Designing an antibody Fv against a WGR domain-containing protein

The target is a WGR domain-containing protein from Asticcacaulis, possibly a single domain of it.

Target sequence: MLTSPPLFTGEVDASLAKQTEGARMWYRVMLKGENFVMKLSGKQTVHGFYTTRYVEATSEDDAEMKAVELIREDNYLRERVRNPKSDPPMIYLEEIEVLSSHSGEAGSGYSFYSDDD

Starting heavy (HC) and light (LC) variable domains, each numbered sequentially: VH: QVQLQQSGAELVKPGASVKISCKASGVSLHFYLINWVKQRPGKGLEWIGQISLSTGYINYNGKFKGKATLTADKSSSTAYMQLSSLSSEDSAVYFCARTILEGWAFYMDYWGQGTSVTVSS VL: DIQMTQTTSSLSASLGDRVTISCRASQDIDDQLNWYQQKPDGTVKLLIYYTASLQSGVPSRFSGSGSGTDYSLTISNLEQEDIATYFCQQSLSSTWTFGGGTKLEIK

Co-folded model of the target and the binder:
């Protein structure tokens, strides 16, 4: 079964994102995290999560990139993620939707799960 | 090549405000944060906070909340720091420095030249 | 806040020496430890990130090691251009903190 590719972006991805710029729209972006080794109560365990972010962007690709960066800059994760360089965590696009209106809130929080649960 | 160019030295009076800038140029294929760092003689380096030019994310060292205000202009790739209610303790060199968001190891890979702020009566 | 301690504030050594600068964190920082060099003219550059990864363009005579709370920077075969102050910095917590610095002088 194929999921979205992991965070392999190749040289072409950045240039293609800049070729397409439309009107600024709000997007609802649902992301799935996999293989997040997190330190909780002195114990490192592997988690996944689902999370939703609302971003203003000029395309679906722009929206996805912004939503992922909101996750990467989130201090809750930055303080707790313990993956070695050889076994990185992955973030995948699960759903994306352009919105006709939005109140300006970006979304927050995570629905975590683990294999041990 | 990545470069961070900071605005020039400032001589200001106590109680005033000052706004200094940090313009990033070079490769822009990555999302990044701009950090601000204070250095007083004899006190070492203090991290003030960081800002994303793309997402609006800001994180402050709690010690500098109310003193420093971070802003950015995405179109010019410029970050700003405003220091308010200046006193002699704010006399320092202020650096900006970049953090690339590509993994889960975080560091300041390129630094600006520093901006000297002198608060004198 | 995580406090970073460099107990040696000043260090003198001869050209060609091997020098080790120590840094201690107040708690485990999971290898999220960086080293910076500040030259006498005030310019700052990254030397080492994530404990032991050498930044591009930094001479191989610089190396880093450590784990947990104890970290060190080693300079082998000391050269005149290595006159500088060296700072460690942790990037694990949401508030980043620096060590007090170690000023290296050549005899």
């Amino acid at each position: 079964m194929l999921t979205s590719p992991p965070l392999f972006t190749g040289e072409v991805d950045a240039s293609l994102a800049k070729q397409t710029e439309g009107a600024r729209m709000w997007y609802r972006v649902m992301l799935k995290g996999e293989n997040f080794v997190m330190k909780l109560s002195g114990k490192q365990t592997v988690h996944g999560f689902y999370t939703t972010r609302y971003v203003e962007a000029t395309s679906e690709d722009d929206a996805e990139m912004k939503a992922v960066e909101l996750i990467r800059e989130d201090n809750y994760l930055r303080e707790r993620v313990r993956n070695p360089k050889s076994d990185p965590p992955m973030i995948y696009l699960e759903e994306i939707e352009v919105l006709s209106s939005h109140s300006g809130e970006a979304g927050s929080g995570y629905s975590f799960y683990s294999d041990d649960d | 090549q990545v470069q961070l160019q900071q605005s020039g030295a400032e001589l200001v009076k106590p109680g005033a405000s000052v706004k200094i800038s940090c313009k990033a140029s070079g490769v822009s294929l990555h999302f990044y944060l701009i950090n601000w760092v204070k250095q007083r003689p004899g006190k070492g380096l203090e991290w003030i906070g960081q800002i994303s030019l793309s997402t609006g994310y800001i994180n402050y060292n709690g010690k500098f909340k109310g003193k420093a205000t971070l802003t950015a202009d995405k179109s010019s790739s410029t970050a700003y720091m405003q220091l308010s209610s200046l006193s002699s303790e704010d006399s320092a060199v202020y650096f900006c420095a970049r953090t690339i968001l590509e993994g889960w190891a975080f560091y300041m890979d390129y630094w600006g030249q520093g901006t000297s702020v002198t608060v004198s009566s | 806040d995580i406090q970073m301690t460099q107990t040696t504030s000043s260090l003198s050594a001869s050209l060609g020496d091997r020098v080790t600068i120590s840094c201690r964190a107040s708690q485990d920082i999971d290898d999220q430890l960086n080293w910076y060099q500040q030259k006498p003219d005030g310019t700052v550059k990254l030397l080492i990130y994530y404990t032991a990864s050498l930044q591009s363009g930094v001479p191989s005579r610089f190396s880093g090691s450590g784990s947990g709370t104890d970290y060190s920077l080693t300079i082998s075969n000391l050269e005149q251009e290595d006159i500088a102050t060296y700072f460690c910095q942790q990037s694990l917590s949401s508030t980043w903190t620096f060590g007090g610095g170690t000023k290296l002088e050549i005899k």

All structures and effects on binding described here are computed estimates that have not been tested by experiment.

Q: In CDR-H1, HC F31 rests against target M65 and E69, while HC F106 in CDR-H3 lies against target R78. What follows from F to D at position 31 together with F to H at position 106?

A: A large predicted loss, with no reliable pose. Both replacements remove a hydrophobic ring, and aspartate may be repelled by E69, but their effects cannot be separated.

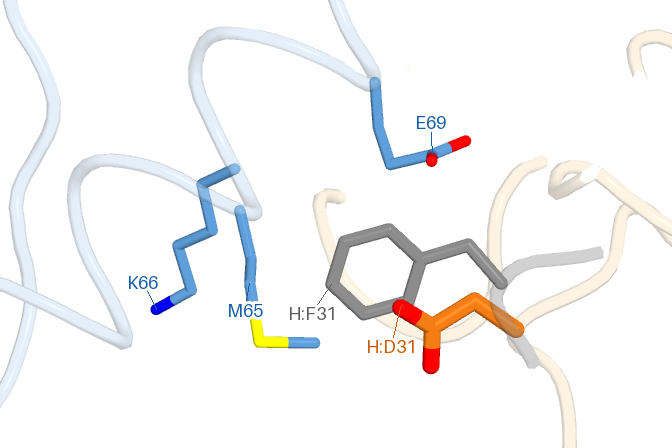
HC F to D at position 31, overlaid on the earlier pose near M65, K66 and E69, with the old side chain gray, the new one orange and target residues blue. Dashes in these pictures mark polar contacts in a single prediction; some don't hold up in repeat predictions, and the text doesn't count them.

Q: In CDR-H3, HC G103 grazes target R72, and HC W104 nestles among target F36, R72, L77, R78, V81 and P89. What about G to N at position 103 with W to M at position 104?

A: The pair is predicted to be severely damaging, and the binder cannot be placed with confidence. Methionine probably cannot fill the space of the broad indole, though losing glycine's flexibility could also matter.

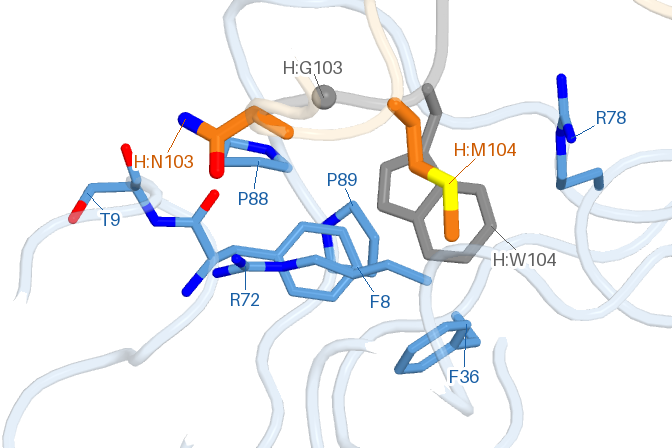
HC G to N at position 103 and W to M at position 104, with target F36, R72, R78 and P89.

Q: HC S52 in CDR-H2 makes only slight contact with target E73. How does S to H at position 52 fare?

A: It is far inferior by the score and yields no dependable pose. The imidazole may need more room than this site offers.

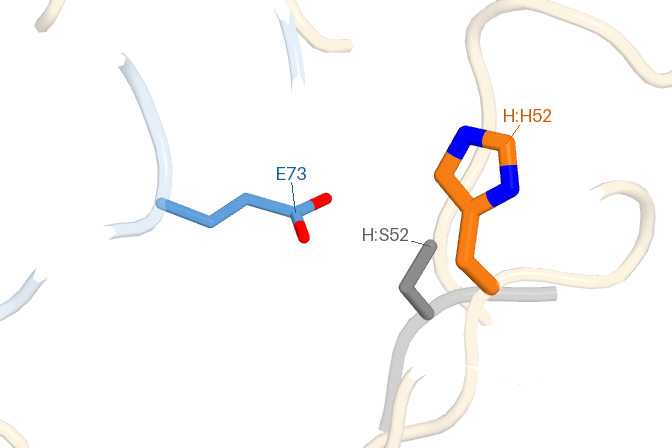
HC S to H at position 52, beside target E73.

Q: With HC S52 still just reaching target E73, what does S to Y at position 52 do?

A: This variant is expected to be a much weaker binder, again without a trustworthy pose. Tyrosine keeps a hydroxyl but carries it on a large ring, which also suggests crowding.

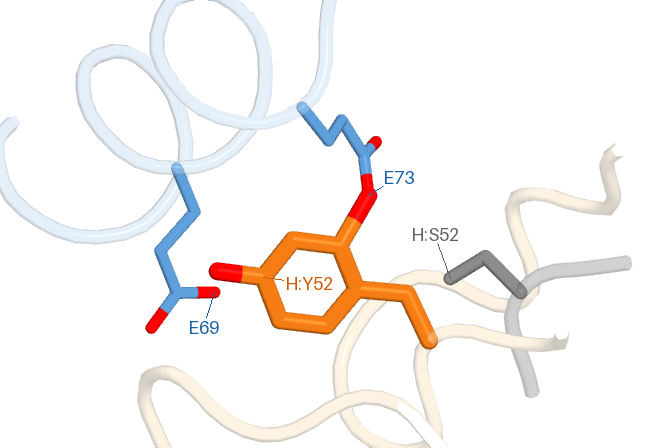
HC S to Y at position 52, with target E69 and E73.

Q: LC S93 in CDR-L3 brushes target E79. What comes of S to F at position 93?

A: The replacement is computed to be unfavorable. The ring does lie against E79, but a hydrophobic group probably makes a poor neighbor for a carboxylate.

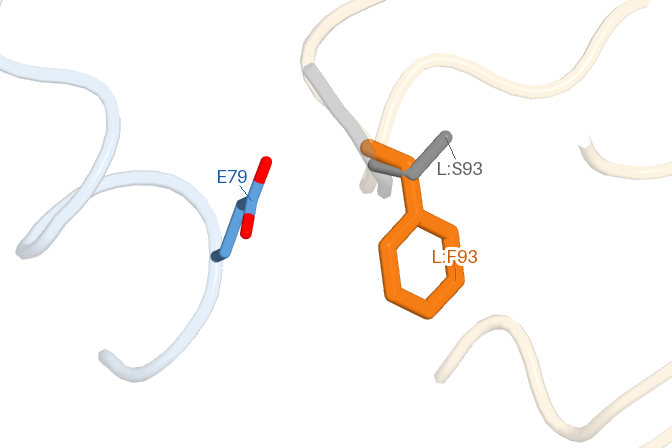
LC S to F at position 93, beside target E79.

Q: Starting from the same light touch of LC S93 on target E79, what about S to I at position 93?

A: The predicted loss is large, and no convincing pose emerges. A bulkier, branched side chain may disturb the loop's shape.

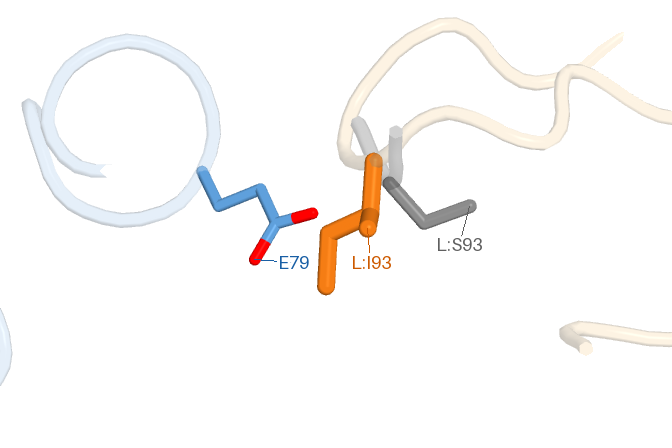
LC S to I at position 93, overlaid on the earlier pose near target E79.

Q: In CDR-L3, LC L92 skims target R78, E79 and R82, and LC W96 skims R78. How does the design respond to L to S at position 92 with W to F at position 96?

A: With a predicted gain, so both enter the parent sequence. LC S92 hydrogen-bonds to R82, while LC F96 remains marginal to R78. HC L101 and LC S94 gain packing on target E69 and E79 respectively, and HC T55 loses its packing on target E73. A small polar residue plausibly suits this charged patch, but this step alone cannot assign credit.

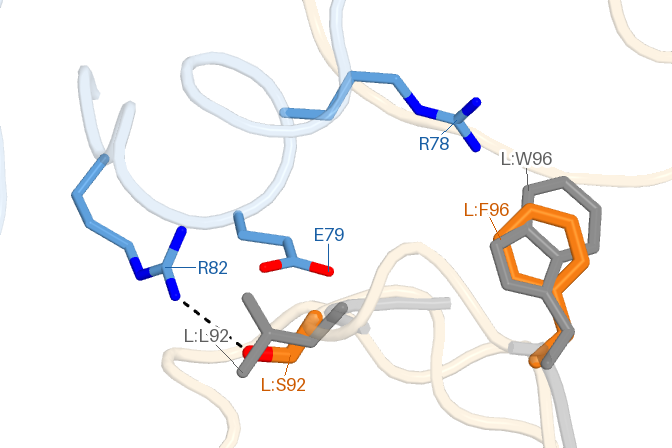
LC L to S at position 92 and W to F at position 96, with target R78, E79 and R82.

Q: In the new parent sequence, HC S52 hydrogen-bonds to target E69 and E73. What happens with S to M at position 52?

A: It is computed to be highly unfavorable. The pose shifts, methionine lands against target Y50, and HC T55 loses its packing on target E69 and L70. Histidine, tyrosine and methionine all fare poorly, suggesting a site that needs a small side chain.

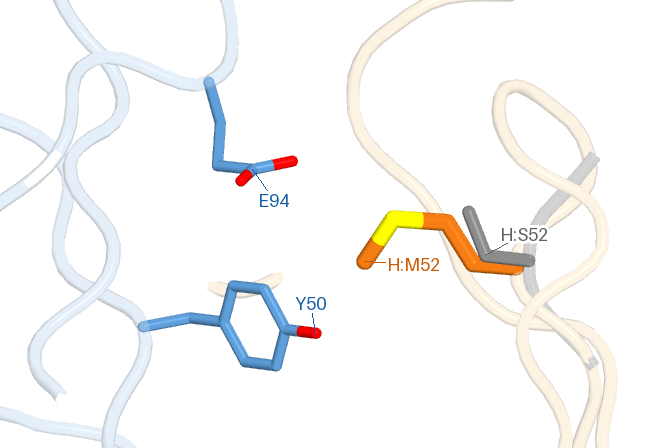
HC S to M at position 52, with the old binder overlaid on the new pose near target Y50 and E94.

Q: LC D30 in CDR-L1 forms salt bridges with target K39 and R82 and also packs against R82. What is the effect of D to Y at position 30?

A: It is predicted to be advantageous and joins the parent sequence. Tyrosine gives up the salt bridges but lies against R82, where an aromatic ring can suit arginine's flat, charged end. HC H30 gains packing and a hydrogen bond with target E69, and HC F31 reaches target V68, although some contacts with target E73 and HC L101's packing on E69 disappear. The benefit may partly reflect this wider resettling.

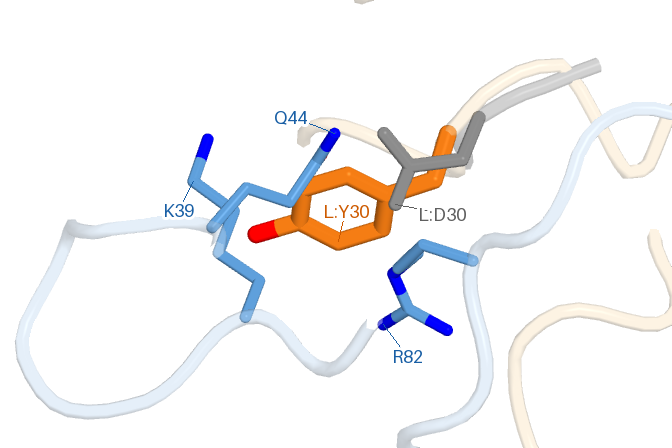
LC D to Y at position 30, with target K39, Q44 and R82.

Q: LC S92 now only grazes target R78, E79 and R82. What does S to Y at position 92 bring?

A: A large predicted loss. Tyrosine packs on E79 and hydrogen-bonds to its backbone, and HC contacts around target E73 rearrange. These added contacts do not explain the result, though serine's place in the earlier gain over leucine also fits a preference for small size.

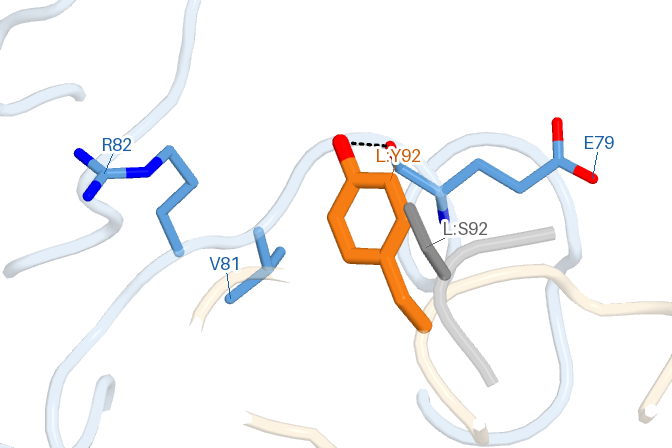
LC S to Y at position 92, with target E79, V81 and R82.

Q: LC S93 remains at the edge of target E79. How does S to E at position 93 compare?

A: The variant is far inferior by the score. Glutamate scarcely reaches E79, and HC H30 loses its packing on target E69. Charge repulsion may contribute, but phenylalanine and isoleucine also lose, so exceeding serine's size is the likelier common problem.

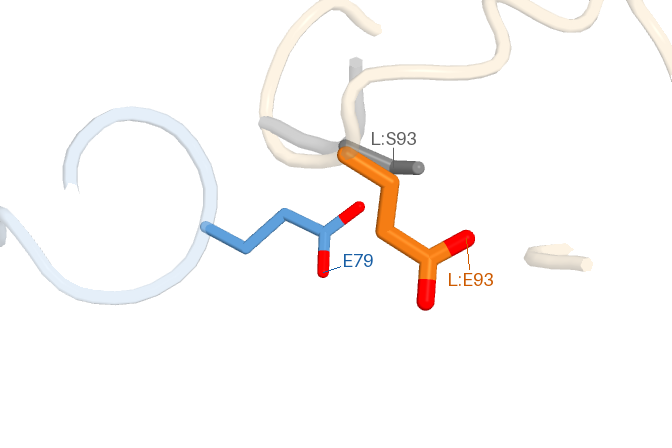
LC S to E at position 93, with the old binder overlaid on the new pose near target E79.

Q: LC Y30 leans on target R82. What follows from Y to R at position 30?

A: It is predicted to be tolerated, with essentially no change, and the parent sequence keeps tyrosine. Arginine packs on target E79 and R82 and hydrogen-bonds to the backbone of target R78, E79 and V81. LC D28 gains a salt bridge to R82. These gains may be offset by the like charge near R82 and a lost hydrogen bond from LC Y50 to the backbone of target N83.

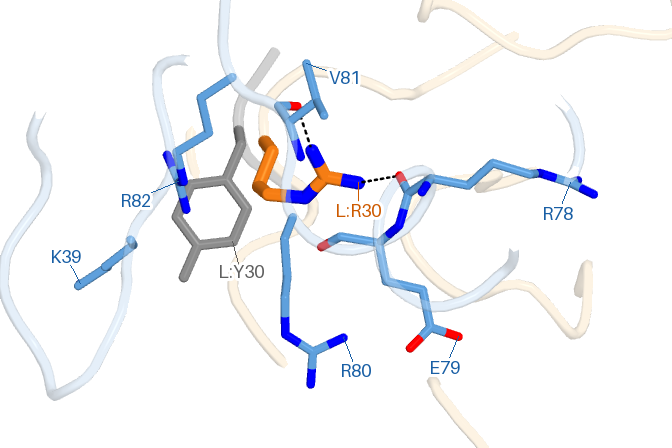
LC Y to R at position 30, with target R78, E79, V81 and R82.

Q: HC Y57 in CDR-H2 packs against target E73 and hydrogen-bonds to target N75 and R78. What about Y to R at position 57?

A: A weaker binder is expected. Arginine hydrogen-bonds to the backbone of E73 but reproduces none of tyrosine's interactions. The ring and hydroxyl together seem better suited to this mixed surface.

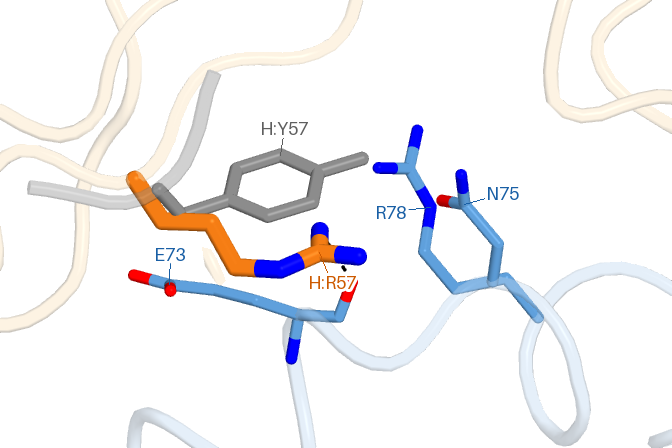
HC Y to R at position 57, with target E73, N75 and R78.

Q: LC S94 in CDR-L3 packs on target N75 and E79 and hydrogen-bonds to E79 through both side chain and backbone. What does S to G at position 94 do?

A: It is predicted to be strongly damaging. Only the backbone bond survives, and HC H30 loses its contacts with target M65 and E69, although HC S52 gains hydrogen bonds. Serine probably both holds E79 and steadies the loop.

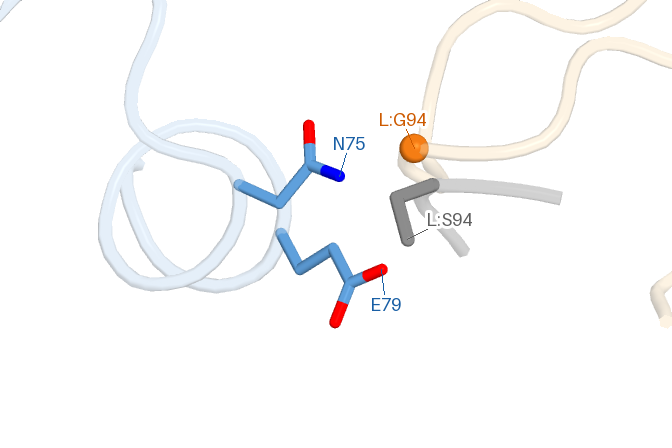
LC S to G at position 94, with target N75 and E79.

Q: HC S54 in CDR-H2 hydrogen-bonds to target E69. How does S to T at position 54 fare?

A: The two are about level by the score, and serine stays. Threonine keeps the bond, suggesting that the hydroxyl matters and the extra methyl fits.

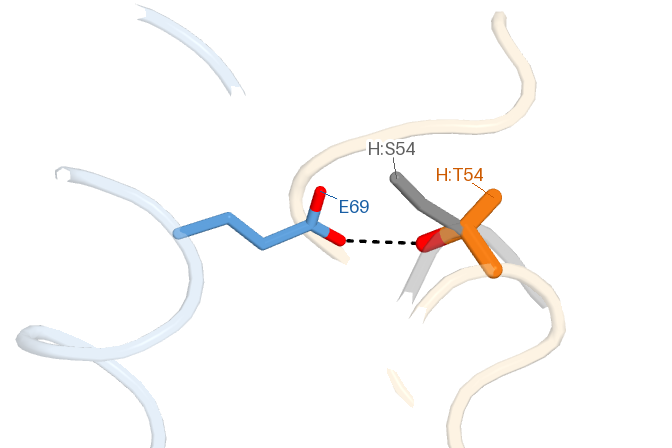
HC S to T at position 54, beside target E69.

Q: LC F96 makes only glancing contact with target R78. What comes of F to W at position 96, which restores the starting residue?

A: A predicted gain, and tryptophan returns to the parent sequence. It still hardly reaches R78, but HC L101 now packs on target E73. The larger ring may support the neighboring loops indirectly. This also suggests that serine at LC position 92 drove the earlier paired gain, although the background has since changed.

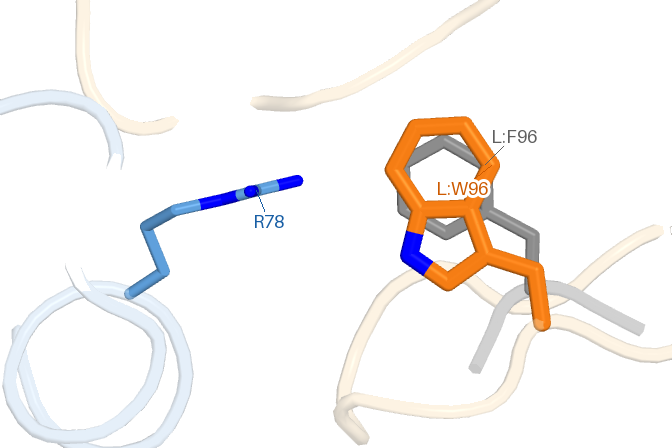
LC F to W at position 96, beside target R78.

Q: HC Y57 engages target E73, N75 and R78, and HC F106 rests on R78. What is the effect of Y to R at position 57 with F to V at position 106?

A: The pair is computed to be very unfavorable and has no reliable pose. Arginine alone gave a milder loss in the preceding parent sequence, so removing both rings beside R78 may compound the damage.

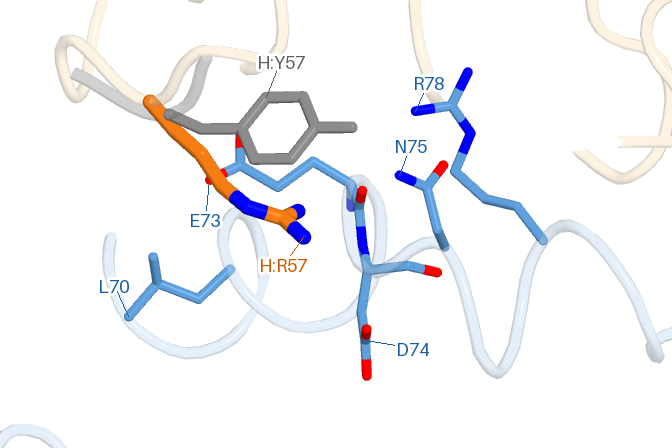
HC Y to R at position 57, overlaid on the earlier pose near target E73, N75 and R78.

The best design differs from the start by two LC replacements, D to Y at position 30 and L to S at position 92. It has a confidently modeled interface and is expected to be a much stronger binder.

Its sequence: VH: QVQLQQSGAELVKPGASVKISCKASGVSLHFYLINWVKQRPGKGLEWIGQISLSTGYINYNGKFKGKATLTADKSSSTAYMQLSSLSSEDSAVYFCARTILEGWAFYMDYWGQGTSVTVSS VL: DIQMTQTTSSLSASLGDRVTISCRASQDIYDQLNWYQQKPDGTVKLLIYYTASLQSGVPSRFSGSGSGTDYSLTISNLEQEDIATYFCQQSSSSTWTFGGGTKLEIK

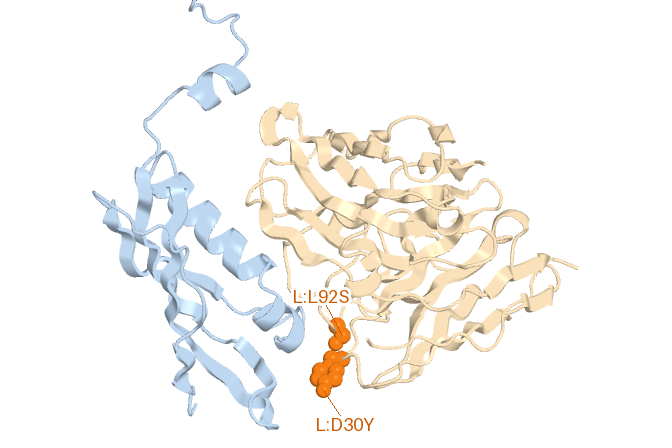
The final complex, with the target pale blue, the binder pale orange and the side chains that differ from the start as orange spheres.

The predictions favor a binder that sets aromatic rings against this target's charged helical face and its adjoining hydrophobic patch. HC W104 occupies the patch around target F36, L77, V81 and P89, HC F31 covers target M65 and V68, and HC Y57 and F106 meet target R78. Of these, only Y57 is tested alone. Against target R82, LC position 30 favors tyrosine or arginine over aspartate.

Polar groups complete the modeled interface. HC H30 and S54 hydrogen-bond to target E69, with threonine also acceptable at position 54. HC T55 bonds to target E73, HC Q50 to target R78, LC S94 to target E79, and the backbone of HC L101 and E102 to target R72.

The predictions also favor serine at HC position 52 and LC positions 92 and 93, and tryptophan at LC position 96, despite their sparse direct contacts. They argue against enlarging those serines, removing the side chain of LC S94, or giving up the HC aromatic rings.